# Shaping a minibinder against a nitrogen regulatory IIA protein

The surface this binder covers is formed mostly by helices and loops, with a mix of hydrophobic, polar and charged side chains. It belongs to the nitrogen regulatory IIA component of the phosphotransferase system (PTS) from Salibacterium, and the sequence shown may be one domain of that protein. All structures and outcomes here are computed, so experiments could show something different.

Target sequence: MDIEALLHKESVDTSLENTGKEGALEEMAGLLPEKVLSDKQQFLRDVHARENEGSTGIGFGFAIPHAKSSGVKEAAIAVGKSPAGIEWASMDGQPAEVVFLIAVPEESAGDEHLKILQQLSKKMMDETFRSELKQAGTKEAVIDILSGI

Starting minibinder, 93 residues: MKEDIRKVFEQVKEAGEAVRRAATLERGEELKRKFKNLQMLINLFIGYVSDESKRRLKELKRYLEEKDLGKVRETAEKIIELAEEGIEELERQ

In silico complex, binder last:
Amino acid sequence: MDIEALLHKESVDTSLENTGKEGALEEMAGLLPEKVLSDKQQFLRDVHARENEGSTGIGFGFAIPHAKSSGVKEAAIAVGKSPAGIEWASMDGQPAEVVFLIAVPEESAGDEHLKILQQLSKKMMDETFRSELKQAGTKEAVIDILSGI
Amino acid sequence: MKEDIRKVFEQVKEAGEAVRRAATLERGEELKRKFKNLQMLINLFIGYVSDESKRRLKELKRYLEEKDLGKVRETAEKIIELAEEGIEELERQ
Repeated sequence: MDIEALLHKESVDTSLENTGKEGALEEMAGLLPEKVLSDKQQFLRDVHARENEGSTGIGFGFAIPHAKSSGVKEAAIAVGKSPAGIEWASMDGQPAEVVFLIAVPEESAGDEHLKILQQLSKKMMDETFRSELKQAGTKEAVIDILSGI
Repeated sequence: MKEDIRKVFEQVKEAGEAVRRAATLERGEELKRKFKNLQMLINLFIGYVSDESKRRLKELKRYLEEKDLGKVRETAEKIIELAEEGIEELERQ
């Protein structure tokens, strides 16, 4: 499964306006095309439910909010960047500068989101990958970096 | 599903081994990086790892802050064992 196949060009925003987690999640869910979300509010509720189990602010300036949701029609990823950082209660105390929002249909095979998370986590261990994403200033740059996954 | 969950535990195991190696070799900057990788994985897969793994991660952070490399190594070993136990449990199903 290729991360590129799940990422739509319109689902990348290199300058998120919101500085809080809830507002950023709302803004990022708005980046997902209508073919992806049948119920944006249900999806956001499910993302918040997952966040309540434990923050997805994984450190290094990254967060990976995600949910399986009945409000999602097909799997997709949105990427949002905030150079100023968004408070995410990360384990290392750093605000999130790059956020991956992962949407997966509730009916999927039960482990599709695990495959996505496994691929991203392997890349997150790579300092070059992290630095390139933080430095990327355009949608095209972000997409190019993720194409190599 | 069973294969994907196995890969999660394998990833956690490998990250724990990297911490143990860095602590054994007394490579402080590498140790910090490897700990952050392990922390990332346990937090990301919080719904799949055991409560004991989460507890051991907190202990590991404390020992790292205290610079007690012996305890860092020992605690990393416990996390490795828990990941191995997770793999073994899946194989019995």

Each design is made from the best design so far and compared with it. Mutated positions always belong to the binder.

## 1. Position 46

Suppose someone swaps I to V at position 46, in the binder's second helix. Would that be an upgrade for predicted binding? The starting design has no reliable placement on the target, so I46 has no contacts to report.

No, it is more of a wash. Trimming one carbon leaves the placement uncertain, and the starting design stays.

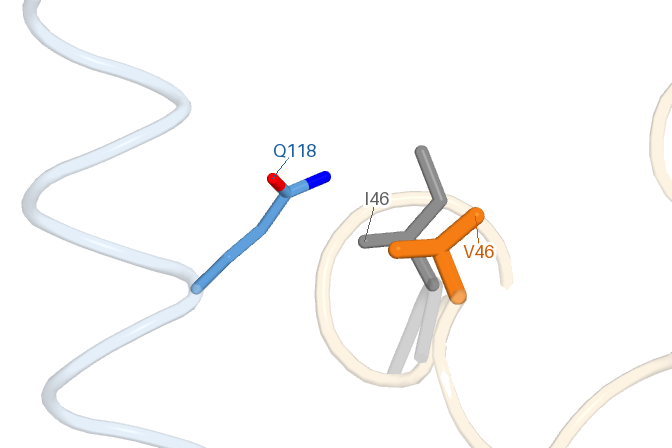
I to V at position 46 near target Q118, with the old binder laid onto the new pose, the old side chain gray, the new one orange and target residues blue. In every panel, a dashed line is a polar contact in that particular model; the text counts only contacts that most of the models share.

## 2. Positions 7 and 48

Does changing K to E at position 7 and Y to F at position 48 improve modelled binding? These residues sit in the first and second helices, still without trustworthy contacts.

Yes, the prediction improves, and both mutations carry forward. The binder now settles into place, with E7 against target Q118 and F48 against target L114. Reversing the charge at 7 may suit the target's nearby lysines, but this design cannot separate the two mutations.

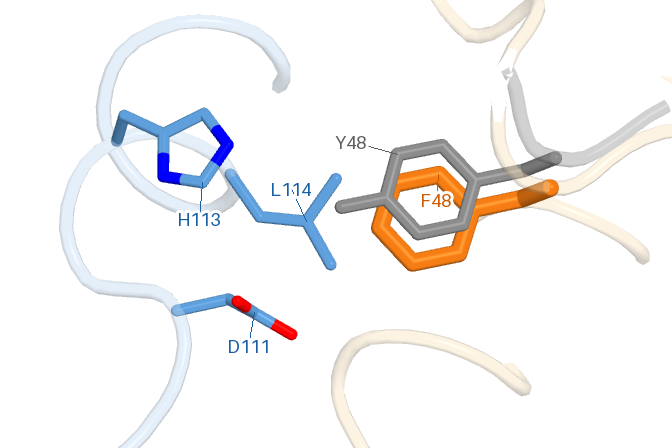
Y to F at position 48, with target D111, H113 and L114.

## 3. Position 40

What does M to Q at position 40 do to predicted affinity? From the second helix, M40 nestles among target I58, S121, M124 and M125.

It reduces it sharply, and M40 stays. The binder no longer has a dependable placement. Glutamine is close to methionine in size, but its polar amide is probably costly to bury in this mostly hydrophobic pocket.

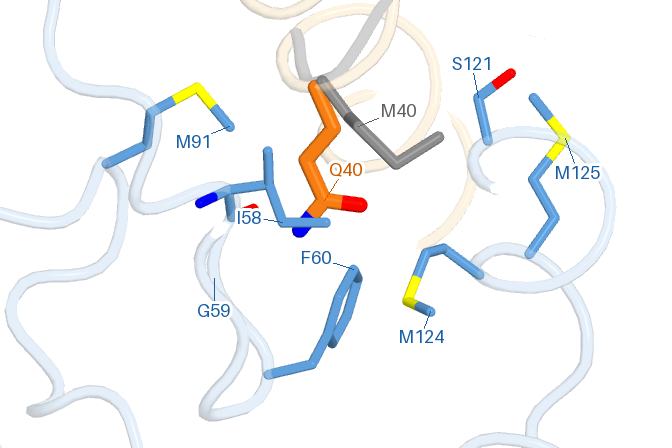
M to Q at position 40, laid onto the earlier design's pose, with target I58, S121, M124 and M125.

## 4. Positions 41 and 48

Does L to Y at position 41, together with F to M at position 48, help or harm computed binding? Binder L41 rests on target M125, and F48 on target L114.

It harms it, so neither is kept. M48 still meets L114, but Y41 only grazes target S121 and M125. Binder D4 also loses target L114, and binder M40 loses target M124. The bulky tyrosine may unsettle its neighbor's fit, though either mutation could be responsible.

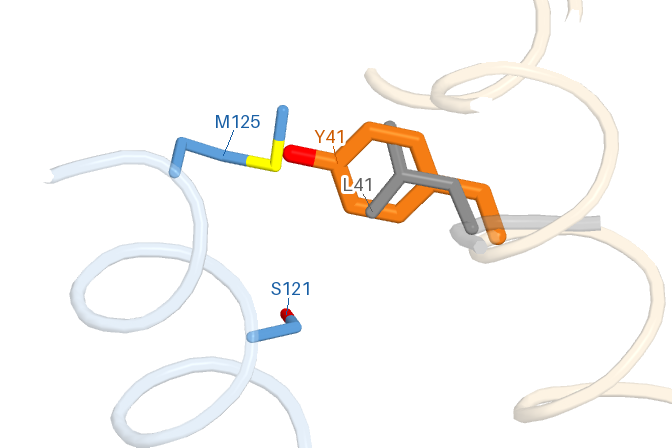
L to Y at position 41, with target S121 and M125.

## 5. Positions 4 and 39

Would D to L at position 4 and Q to N at position 39 give the target a stronger predicted partner? Binder D4 lies against target L114 and K115 and makes a backbone hydrogen bond with target Q118. Binder Q39 touches target M91.

No, a weaker one, and the pair is dropped. The binder's placement becomes uncertain. Losing a negative charge near K115 or shortening the reach toward M91 could each contribute.

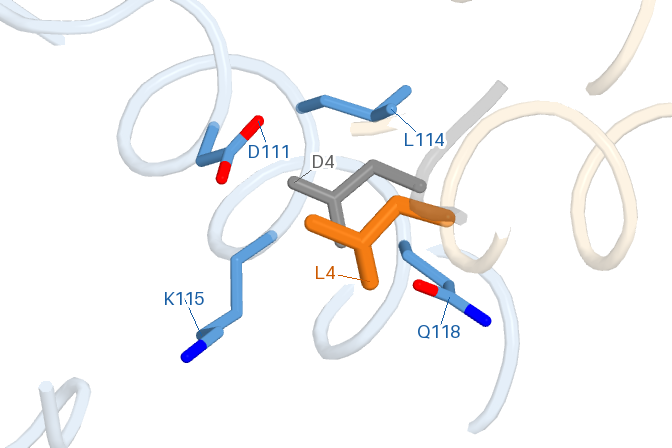
D to L at position 4, with target D111, L114, K115 and Q118.

## 6. Position 11

With Q to M at position 11, is the binder expected to bind more tightly? Q11, in the first helix, forms a hydrogen bond with target S121.

Yes, far more tightly in the prediction, and M11 carries forward. It gives up that bond and lies against target Q118 and K122. Both have carbon stretches beneath their polar tips, and covering these with a flexible hydrophobic chain is probably worth more than the hydrogen bond.

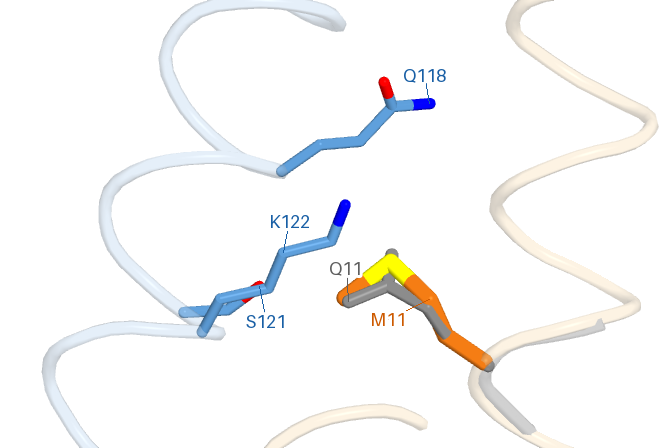
Q to M at position 11, with target Q118, S121 and K122.

## 7. Position 43

Suppose we try N to I at position 43. Is that an upgrade in the model? N43, in the second helix, touches target M91 and has a backbone hydrogen bond with target R50.

No, it comes out about even, and N43 stays. I43 keeps both interactions, although binder L44 loses its own backbone bond to R50. The asparagine amide appears dispensable, while added hydrophobicity brings no evident benefit.

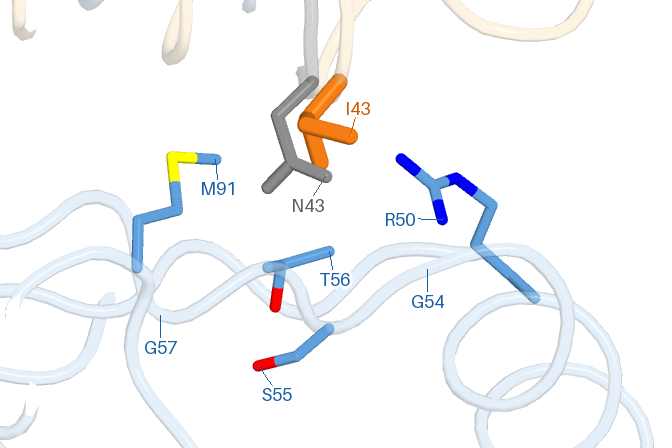
N to I at position 43, with target R50, G54, S55 and M91.

## 8. Positions 45 and 46

Is the design with F to N at position 45 and I to M at position 46 an improvement in predicted binding? Binder F45 sits against target L114, L117 and Q118, while I46 touches target E53.

No, it is a large regression, and both are discarded. No convincing placement remains. Replacing an aromatic ring with a small amide beside the target's leucines is the likelier cause, but the mutation at 46 may share the blame.

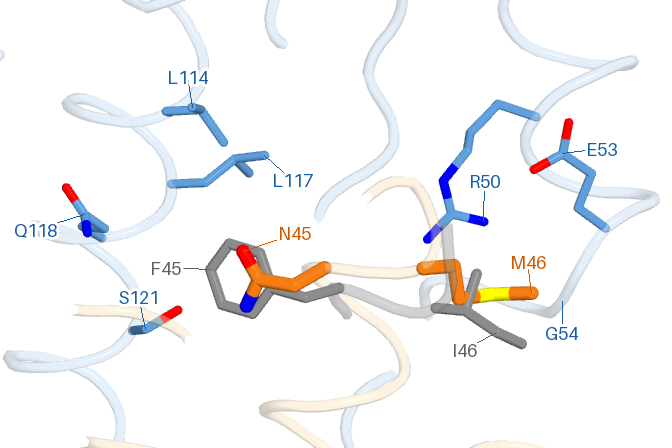
F to N at position 45 and I to M at position 46, with target E53, L114, L117 and Q118.

## 9. Position 48

How does F to Y at position 48, restoring the starting residue, affect computed affinity? F48 leans on target L114.

It raises it, and Y48 is kept. The ring still meets L114, so the contacts do not explain the gain, though a hydroxyl may suit a partly exposed site. This hints that E7 drove the gain in design 2, but the binder has since acquired M11.

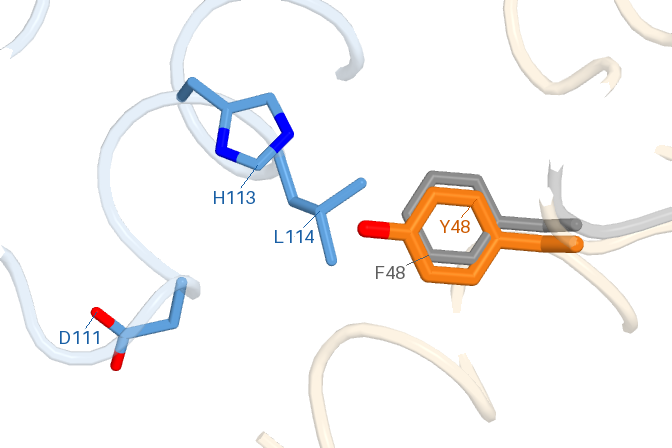
F to Y at position 48, with target D111, H113 and L114.

## 10. Position 4

Does D to L at position 4, on its own, help or harm predicted binding? D4 touches target L114 and K115, with a backbone hydrogen bond to target Q118.

It harms it badly, so D4 stays. L4 keeps L114 and the backbone bond but trades K115 for target D111. Binder V8 gains target L114 and binder K36 gains target D92, while binder E7 loses its salt bridge to target K122 and binder L44 its bond to target R50. Aspartate's charge near K115 may help position the first helix.

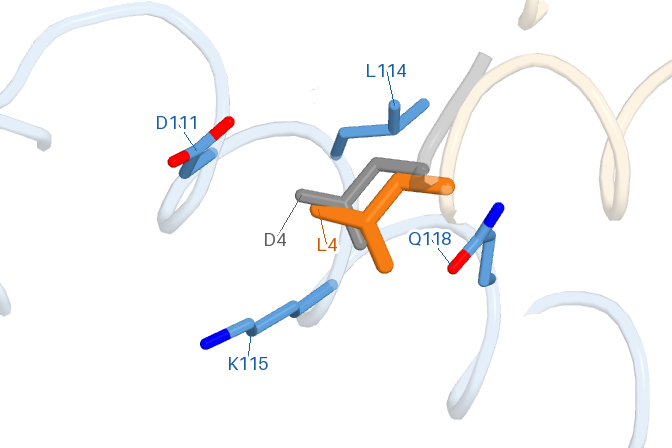
D to L at position 4, with target D111, L114, K115 and Q118.

## 11. Positions 7 and 41

Could E to L at position 7 and L to F at position 41 make a stronger partner in the model? Binder E7 touches target Q118 and forms a salt bridge with target K122. Binder L41 rests on target M125.

No, the predicted partner is much weaker, and neither is kept. L7 retains Q118 but cannot form the salt bridge. F41 meets target S121 and M125, while binder M40 loses M125. As in design 4, a ring at 41 accompanies poorer packing at 40, though the lost charge may matter as much.

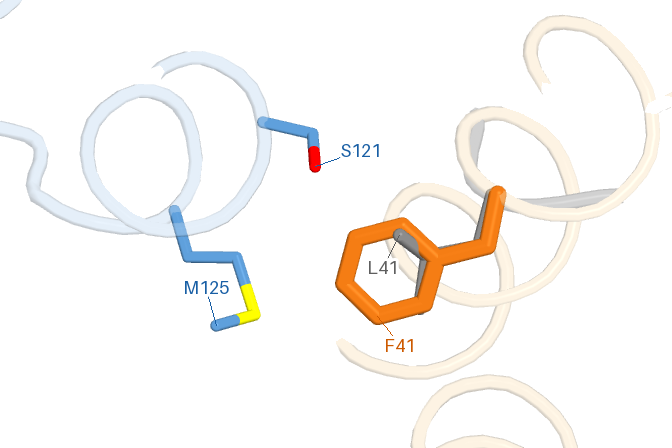
L to F at position 41, with target S121 and M125.

## 12. Position 4

Does D to W at position 4 tighten modelled binding? The aspartate again starts against target L114 and K115, with its backbone bond to target Q118.

No, predicted binding is far weaker, and D4 remains. W4 touches target D111, L114 and K115 but lacks the Q118 bond. Binder K36 gains target D92, yet binder L44 loses target R50 and I64, and binder F45 loses L114. Leucine and tryptophan both fare badly, suggesting that this position prefers a small, charged side chain.

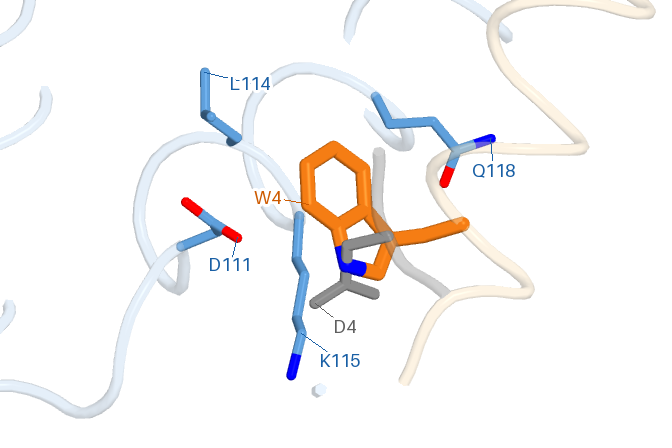
D to W at position 4, with target D111, L114, K115 and Q118.

## 13. Positions 36 and 40

Suppose K to R at position 36 comes with M to F at position 40. Would predicted binding get an upgrade? Binder K36 touches target F60, and M40 occupies the pocket of target I58, S121, M124 and M125.

No, a steep downgrade, and both are dropped. R36 and F40 keep the same partners, while binder L44 shifts from I58 to target L117. A rigid ring may fit the pocket less well than methionine, but the contacts say little and arginine's effect is not isolated.

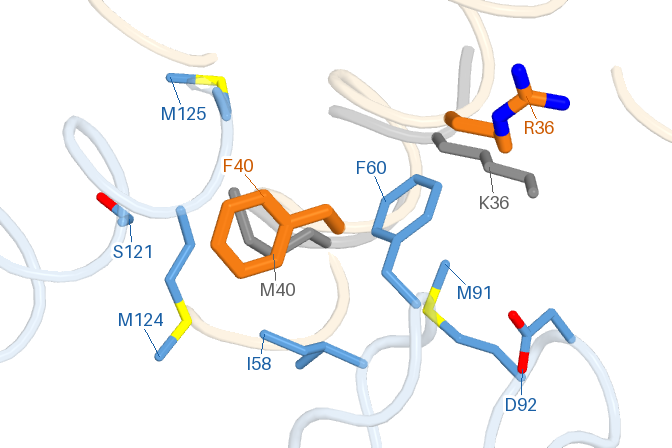
K to R at position 36 and M to F at position 40, with target I58, F60, S121, M124 and M125.

## 14. Position 5

Does I to V at position 5 represent an improvement in computed binding? I5, in the first helix, only brushes target L114.

No, the prediction is neither better nor worse, and I5 stays. V5 brushes L114 too, so this position probably contributes too little for one carbon to matter.

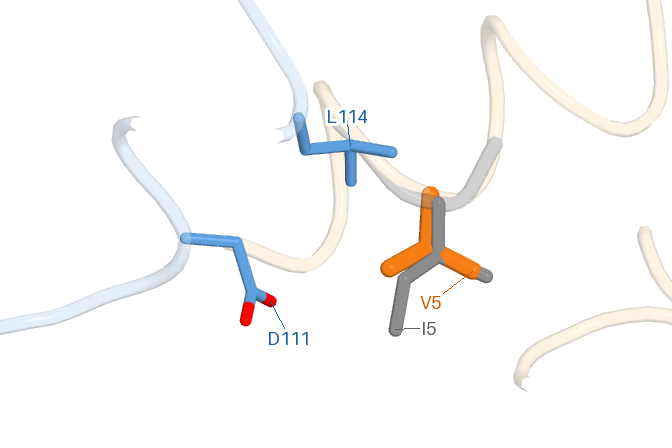
I to V at position 5, with target D111 and L114.

## 15. Position 43

What does N to W at position 43 do to expected affinity? N43 has its contact with target M91 and its backbone bond to target R50.

It reduces it, and the mutation is dropped. W43 keeps both, adds contact with target G54 and hydrogen bonds to the backbone of target S55. Binder L44, however, moves from target I58 to L117. The large ring may displace the helix enough to outweigh its new contacts.

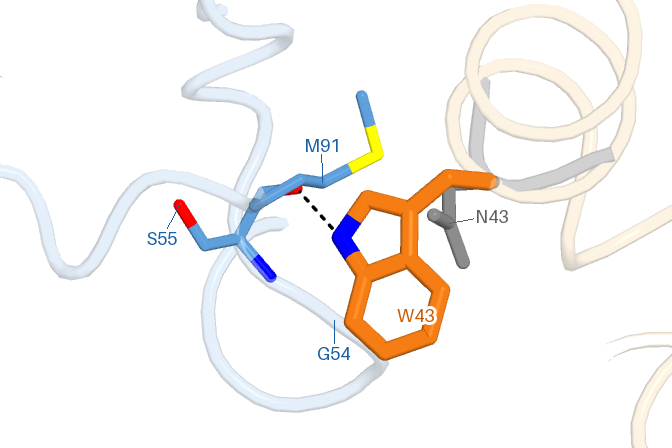
N to W at position 43, with target G54, S55 and M91.

## 16. Positions 1 and 43

Do M to G at position 1 and N to A at position 43 help or harm modelled binding? Binder M1, in the terminal loop, touches target G110, and N43 meets target M91 and R50 as before.

They help, and both carry forward. G1 makes a backbone hydrogen bond with target D111, and A43 preserves the M91 contact and R50 bond. Binder K61, in the third helix, gains a hydrogen bond to the backbone of M91. Small, helix-favoring alanine may allow a closer fit, but neither mutation can be credited alone.

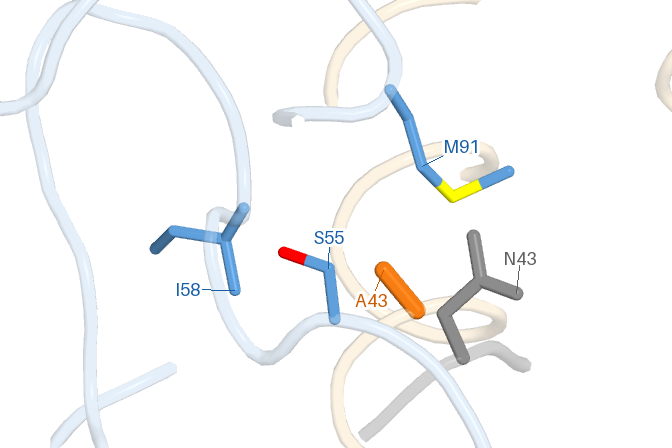
N to A at position 43, with target S55, I58 and M91.

## 17. Positions 7 and 36

Would E to S at position 7 and K to V at position 36 give the target a stronger predicted partner? Binder E7 touches target Q118 and pairs with target K122, while K36 lies on target F60.

No, a weaker one, so neither is kept. V36 still touches F60, but S7 scarcely reaches Q118 and the salt bridge is gone. That loss is a plausible cause, as in design 11, although both designs include a second mutation.

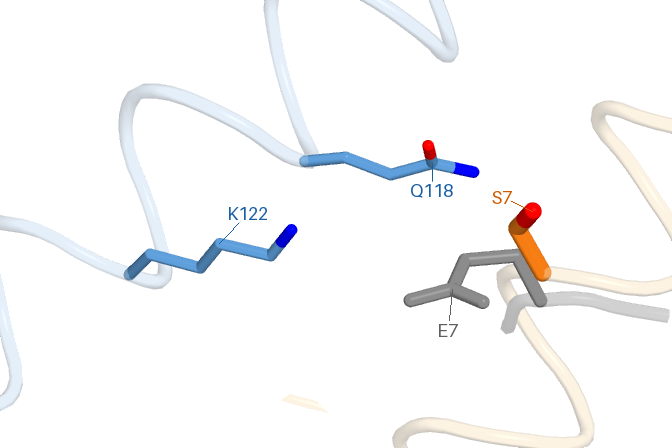
E to S at position 7, with target Q118 and K122.

## What this target wants

Design 16 is the best overall, with a confidently modelled interface and far better predicted binding than the start. It carries M to G at position 1, K to E at 7, Q to M at 11 and N to A at 43.

Final sequence: GKEDIREVFEMVKEAGEAVRRAATLERGEELKRKFKNLQMLIALFIGYVSDESKRRLKELKRYLEEKDLGKVRETAEKIIELAEEGIEELERQ

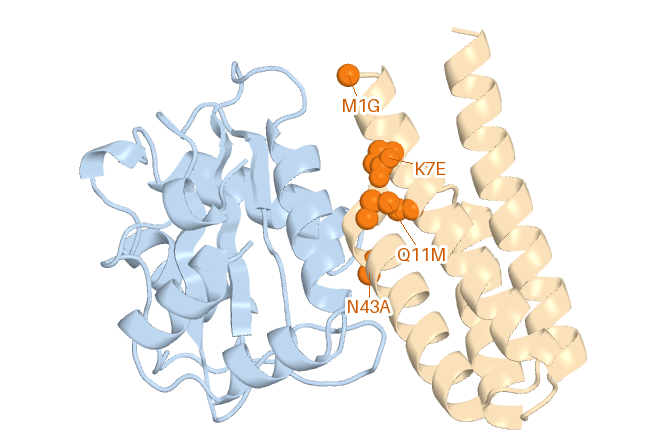
The final complex, with the target pale blue, the binder pale orange and side chains that differ from the start as orange spheres.

The predictions favor a hydrophobic center on the binder's second helix. Flexible M40 fills the pocket of target I58, S121, M124 and M125, with L41 beside it. Binder L44 covers target I58, I64 and L117, while F45 and Y48 meet target L114. Tyrosine is preferred over phenylalanine at 48, and position 43 tolerates small or medium side chains.

On the first helix, the predictions favor methionine at 11 against target Q118 and K122, aspartate at 4 near target K115 and, less certainly, glutamate at 7 paired with K122.

They argue against glutamine at 40, large hydrophobic residues at 4 and tryptophan at 43. Rings at 40 or 41 and a small polar residue at 45 also look unfavorable, though these appear only alongside other mutations. Extra contacts seem to offer little when they disturb the packing of their neighbors.